Substitutions in a minibinder for a Myxococcaceae DUF4440 domain-containing protein

The target is a DUF4440 domain-containing protein from Myxococcaceae, with this sequence: MRNPRSVEDVQALLSLEQAIVRAIHARDTQSLKNFMAEDFVLRGAGAEESDRAAFLTAISTLEADILSLETQNVRAHVFGETGILTGTQLARVRMADGTIINDISEFADVCQRRDGRWWVVLAHSITIPEPAPSPPA

The starting binder is: MFRPRNYEIIAILLRFRREFAAGLPPEERRAYREYKREVALDALRRAQASPRYGFRNLEEGLPLIREAAREALEEFLRRLEEARR

Co-folded model of the target and the binder:
């Protein structure tokens, strides 16, 4: 169900997603503090969790080159003061030894409207394998 | 969202694999070099599937990461030997 506020919220959430991707690619931790809530949680595999400070430190100290960072099929789902961003992320990362890692992941990031603006409060993703080649006949 | 921890672990895995691979015969070392990306990704998957995954810092995770690296290398070598039959 869509209404005028829901359309504006979807646009704001999609803009937030784009801003975060650009800031991560640029390793701009100062801007990331304006997008990620003070109580932000990053959920990884299994029981892995980290807070905003740990995430920002990891972004600034990562010994690798983020060659490209893109998202596809991004959707914003609005439930009042909560919004959920879903999509596919494609990252190309060159490790210090020259190895290039192509990482495809699917994400669901939870956002909250606080004091008139949207914040990411929880991020979660899973790495997915590249699609298998079509089976031979 | 981007997960920098994965790449920190991959960096460690690539270092452990280089150490383990140094003891291999030249032909196996050459084959490993060609497939090191795939072996590192297999090792990452093994570490993340372990109930011990979820360490607070990389130092706590080093034993698990090292174990996963060894297991992935052993599996790679087994498959390489099977392909030579």
């Amino acid at each position: 169900m869509r209404n005028p506020r829901s359309v504006e919220d979807v646009q704001a959430l999609l803009s937030l997603e784009q801003a975060i991707v650009r800031a991560i690619h640029a390793r701009d931790t100062q801007s990331l503090k304006n997008f990620m809530a003070e109580d932000f949680v990053l959920r990884g595999a299994g029981a892995e969790e980290s807070d905003r400070a740990a995430f920002l430190t990891a972004i600034s100290t990562l010994e690798a080159d983020i060659l490209s960072l893109e998202t596809q099929n991004v959707r914003a789902h609005v439930f009042g003061e909560t919004g959920i961003l879903t999509g596919t992320q494609l990252a190309r990362v060159r490790m210090a030894d020259g190895t290039i890692i192509n990482d495809i992941s699917e994400f669901a990031d939870v956002c909250q409207r606080r004091d008139g603006r949207w914040w990411v409060v929880l991020a979660h993703s899973i790495t997915i394998p590249e699609p298998a080649p079509s089976p031979p006949a | 969202m981007f997960r920098p921890r994965n790449y920190e672990i991959i960096a460690i895995l690539l270092r452990f694999r280089r150490e383990f691979a140094a003891g291999l015969p030249p032909e196996e070392r050459r084959a490993y070099r060609e497939y090191k990306r795939e072996v590192a990704l297999d090792a990452l998957r093994r570490a993340q599937a372990s109930p011990r995954y979820g360490f607070r810092n990389l130092e706590e995770g080093l034993p698990l990461i090292r174990e996963a690296a060894r297991e992935a290398l052993e599996e790679f070598l087994r498959r390489l030997e099977e392909a030579r039959r």

All structures and binding outcomes here are computed predictions, with no affinity measurements behind them.

The first mutant is R37→A, in the binder's second helix, where the arginine lies against target I101. It is predicted to bind much worse than the starting design, our baseline, and has no reliable docked position. Arginine's long hydrocarbon stem probably covers the isoleucine in a way alanine cannot.

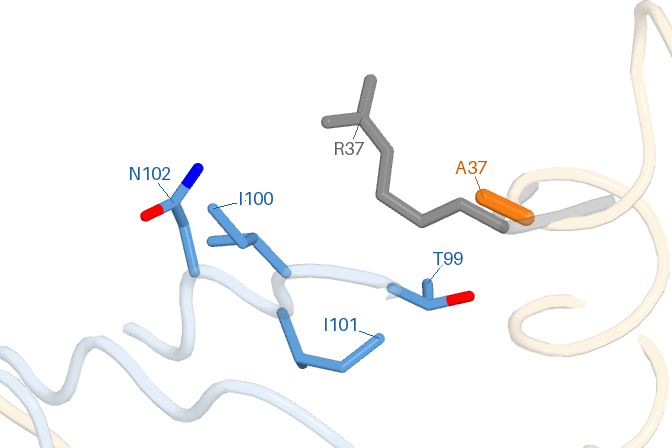
R37→A on the baseline pose near target I100 and I101, with the old side chain gray, the new one orange and target residues blue. Throughout, dashed lines are the polar contacts of just the one model drawn; a bond that most other predictions lack is treated as absent in the text.

P4→A changes a proline at the start of the binder's first helix that rests on target helix residues F55, A58 and I59. Predicted binding is far weaker, with no convincing pose. The ring may both fill this nonpolar patch and hold the binder's N-terminus in shape.

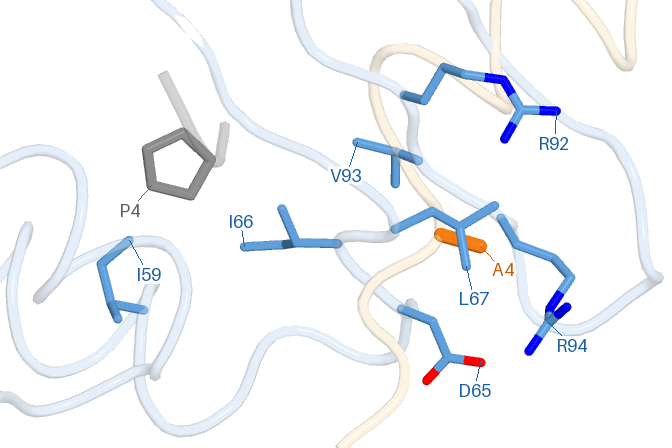
P4→A on the baseline pose, with target I59, I66 and V93.

In E8→Q/L13→A/R37→A, binder E8 only grazes target A58 and L62, L13 has no lasting contact, and R37 covers target I101. The mutant ranks far lower and cannot be placed with confidence. R37→A does that alone, so we learn little about the other two.

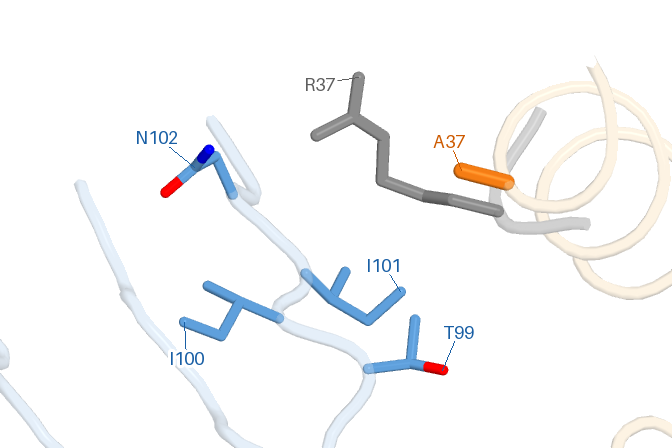
R37→A on the baseline pose, beside target residues T99 to N102.

Next comes F2→A/R5→Y/E8→M. Binder F2 sits among target I24, I59, L62, I66, A91 and V93, R5 forms a salt bridge with target E48, and E8 is peripheral. The modelled interaction gets much weaker and the pose becomes uncertain. Emptying the phenylalanine's hydrophobic pocket is a likely cause, though it isn't tested separately.

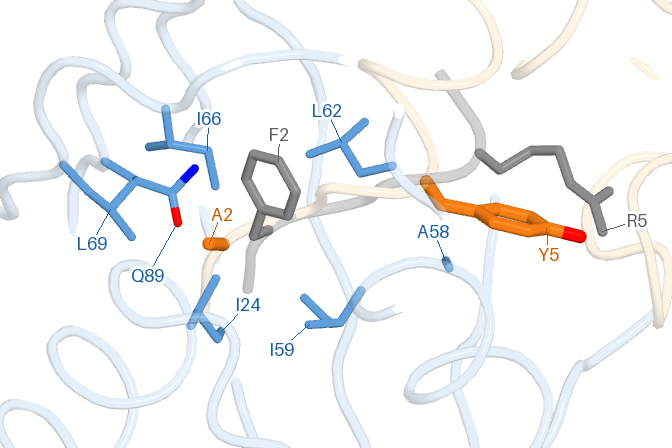
F2→A and R5→Y, with target I24, I59, L62 and I66.

R5→M/K36→Q/Y53→K replaces three binder residues with acidic partners. R5 pairs with target E48, K36 pairs with target D97, and Y53 lies on target A45 and E48, hydrogen-bonding to the latter. This mutant is predicted to bind far worse, without a dependable pose. Two salt-bridging charges and an aromatic ring go together, so no single loss can be blamed.

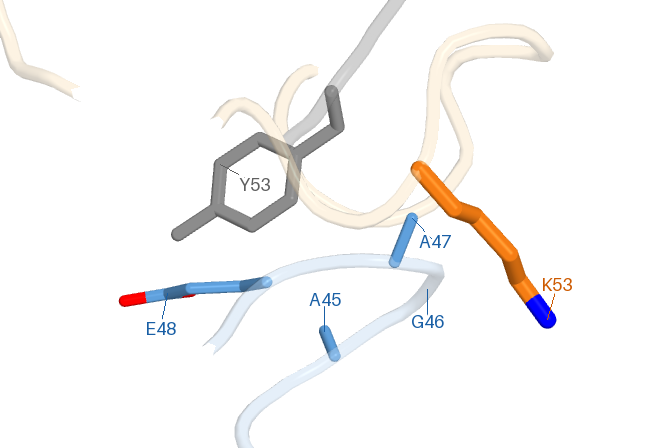
Y53→K on the baseline pose, near target A45 to E48.

G54→R alters a binder loop glycine that brushes target A47 and E48. Predicted binding is much weaker. The arginine reaches target G46, but binder Y53 loses its packing on A45 and its hydrogen bond to E48, and binder R37 leaves target I101. The loop may need glycine's flexibility or small size to seat properly.

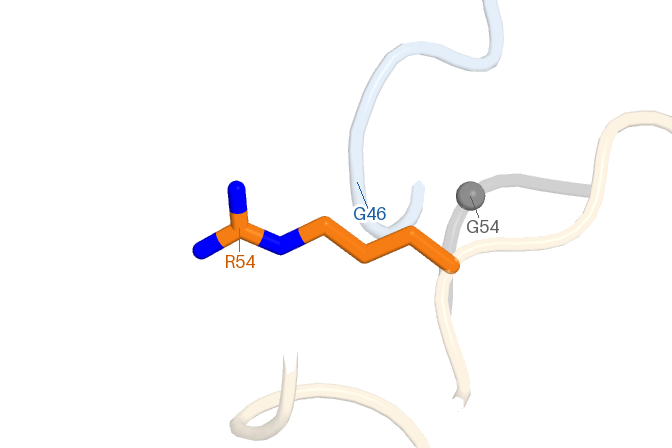
G54→R beside target G46, with the old binder overlaid on the new pose.

Y7→F/K36→A/Y53→A combines changes to K36 and Y53, the partners of target D97 and E48, with one in the first helix. There Y7 contacts target V93, M95, I101 and D103 and hydrogen-bonds to D103. The mutant ranks lower. F7 keeps the packing but lacks the hydrogen bond, A36 loses its salt bridge, and A53 hardly reaches target A45. New contacts from binder F2 to target L69 and binder R3 to target G44 apparently don't make up for this.

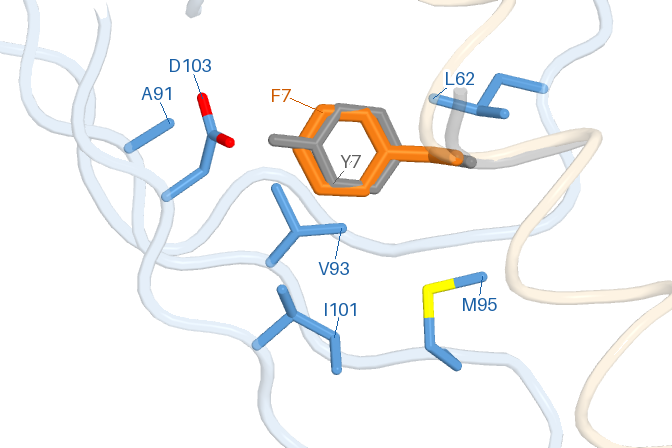
Y7→F among target V93, M95, I101 and D103.

I10→M/K36→T/Y53→H changes those same two partners of the target's acids, plus I10, which nestles against target M95 and I101. The modelled interaction gets far weaker, and no trustworthy complex emerges. Flexible methionine might fit less snugly than branched isoleucine, but either other substitution could be responsible.

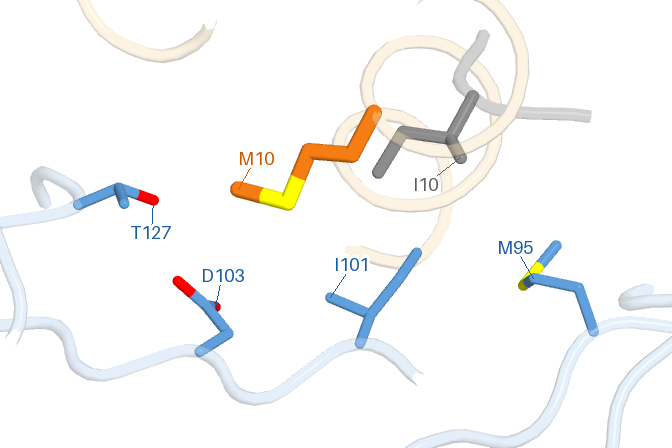
I10→M with target M95, I101, D103 and T127.

L14→T swaps a first-helix leucine that leans on target M95 and T99. It is predicted to bind worse. Threonine merely skims target D97, and is probably too short to cover the methionine.

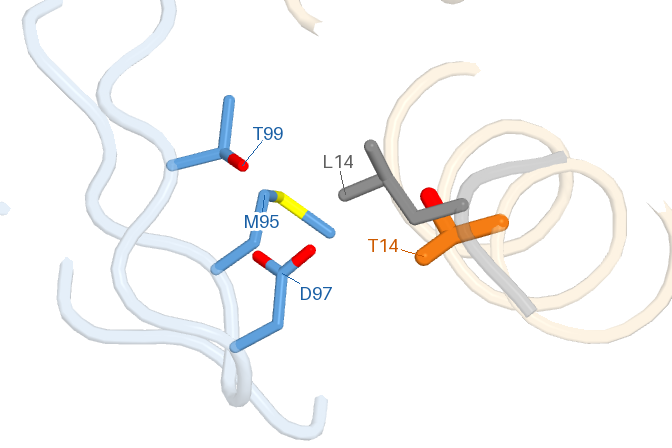
L14→T beside target M95, D97 and T99.

F2→Y/R5→Q/E8→D involves the binder's pocket-filling phenylalanine, its salt bridge to target E48, and the glutamate near target A58. It ranks much lower, with no settled binding mode. A hydroxyl may be unwelcome in that greasy pocket, although the other changes confound this reading.

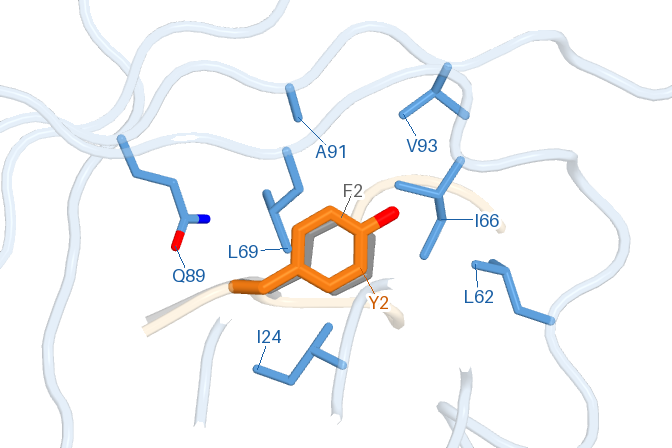
F2→Y among target I24, L62, I66, A91 and V93.

With P4→I/R5→F/Y53→A, the binder changes its proline on target F55, A58 and I59, and both partners of target E48. Predicted binding is far weaker and the placement is unreliable. As with P4→A, losing the proline could be enough to explain it.

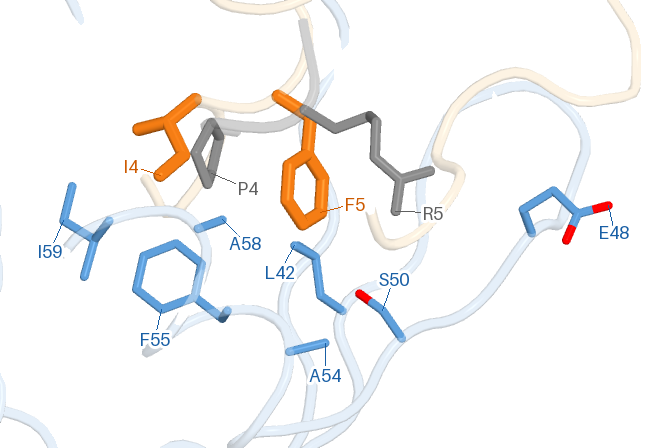
P4→I and R5→F, with target E48, F55, A58 and I59.

I10→V/Y53→D/G54→N shortens the isoleucine on target M95 and I101 and replaces two binder loop residues facing target A45, A47 and E48. The mutant is predicted to bind much worse and yields no credible pose. Aspartate could repel target E48, and losing the glycine could strain the loop. The valine's own effect is unknown.

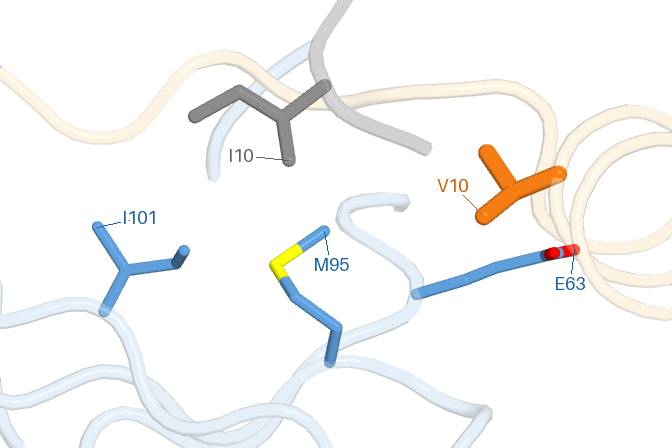
I10→V on the baseline pose, with target M95 and I101.

L41→I changes a second-helix leucine that only just reaches target I101. The modelled interaction gets stronger, and this becomes the baseline. I41 lightly touches target E130 and binder Y7 gains packing on target L62, while binder R5 loses its salt bridge to target E48. These contacts don't clearly explain the gain.

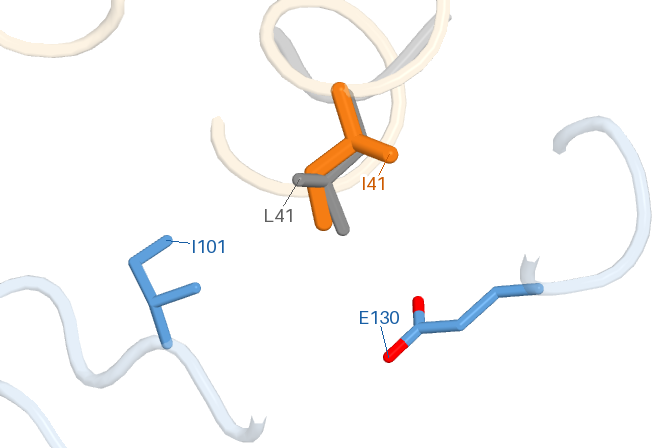
L41→I with target I101 and E130.

N6→D puts a charge on a first-helix position in faint contact with target T127. Predicted binding is essentially unchanged, so the baseline stays. D6 sits near the like charge of target E48, yet binder R5 regains its bridge to that residue. Binder M1 and Y35 pick up target I24 and P135 respectively, while binder R3 and Y7 lose packing on target L42 and D103. Gains and losses may simply cancel.

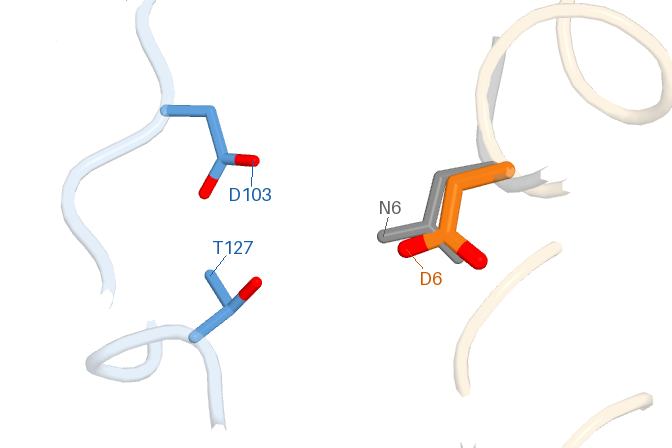
N6→D with target D103 and T127.

N6→D/E8→Q/L14→Y pairs that substitution with changes to E8, at the edge of target A58 and L62, and L14, which now rests on target M95. It is predicted to bind better, and all three carry into the new baseline. Y14 covers target M95 and D97 and hydrogen-bonds to T99, while Q8 settles onto target A58. D6 lies close to the target acids E48 and D103, but binder R5 and R3 form salt bridges with them, and R3 adds a hydrogen bond to target S105. R3 gives up target L42, and binder Y7 loses target L62 and its hydrogen bond to D103. Since N6→D is neutral alone, the larger ring at 14 or the removed negative charge at 8 plausibly helps, but neither is isolated.

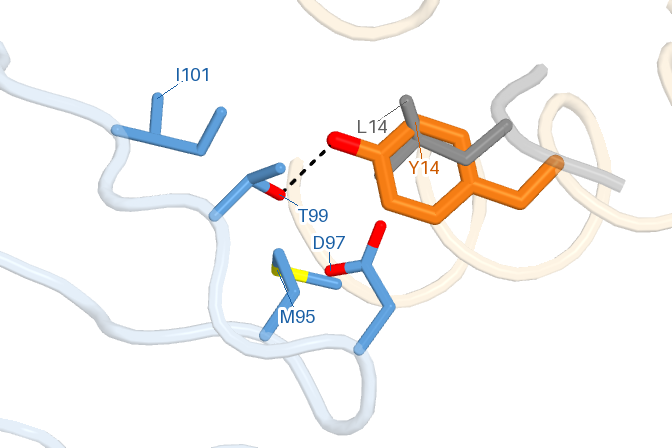
L14→Y with target M95, D97, T99 and I101.

Y53→H alters the binder loop tyrosine lying across target A45 and E48. The mutant ranks far below the baseline and has no well-defined pose, so tyrosine stays. The smaller, more polar ring probably covers this surface less well. This substitution might also account for the earlier I10→M/K36→T/Y53→H result.

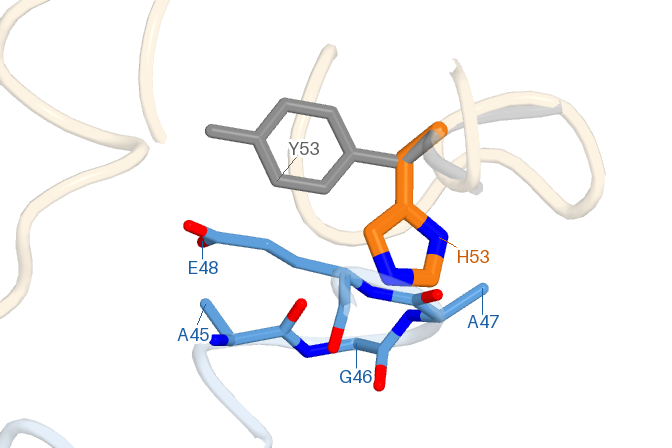
Y53→H on the baseline pose, near target A45 to E48.

The best design overall is N6→D/E8→Q/L14→Y/L41→I, which has a confidently modelled interface and is predicted to bind far better than the start: MFRPRDYQIIAILYRFRREFAAGLPPEERRAYREYKREVAIDALRRAQASPRYGFRNLEEGLPLIREAAREALEEFLRRLEEARR

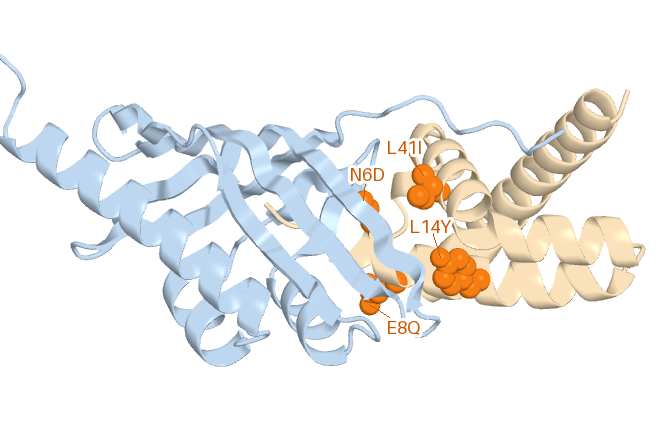
The final complex, with the target pale blue, the binder pale orange and side chains that differ from the start as orange spheres.

The predictions favor a binder whose N-terminus fills the target's hydrophobic surface. M1 lies against target I20, F40, F55 and A123, F2 occupies the pocket around target I24, I59, L62 and I66, and both make backbone hydrogen bonds, to target S125 and Q89 respectively. P4 covers target F55, A58 and I59. The proline has direct support from a single substitution, whereas F2 is changed only in combinations and M1 never.

Around target V93, M95 and I101, the models favor substantial side chains: an aromatic at binder 7, isoleucine at 10 and 41, a long arginine at 37, and a bulky residue at 14, where the best design's tyrosine also hydrogen-bonds to target T99. The target's A45 to E48 stretch suits tyrosine at binder 53 followed by glycine. Binder R3, R5 and K36 meet the target acids D103, E48 and D97, although predicted binding can improve even as the R5 bridge is lost.

The clearest things to avoid, going by the predictions, are alanine at binder 4 or 37, threonine at 14, histidine at 53 and arginine at 54.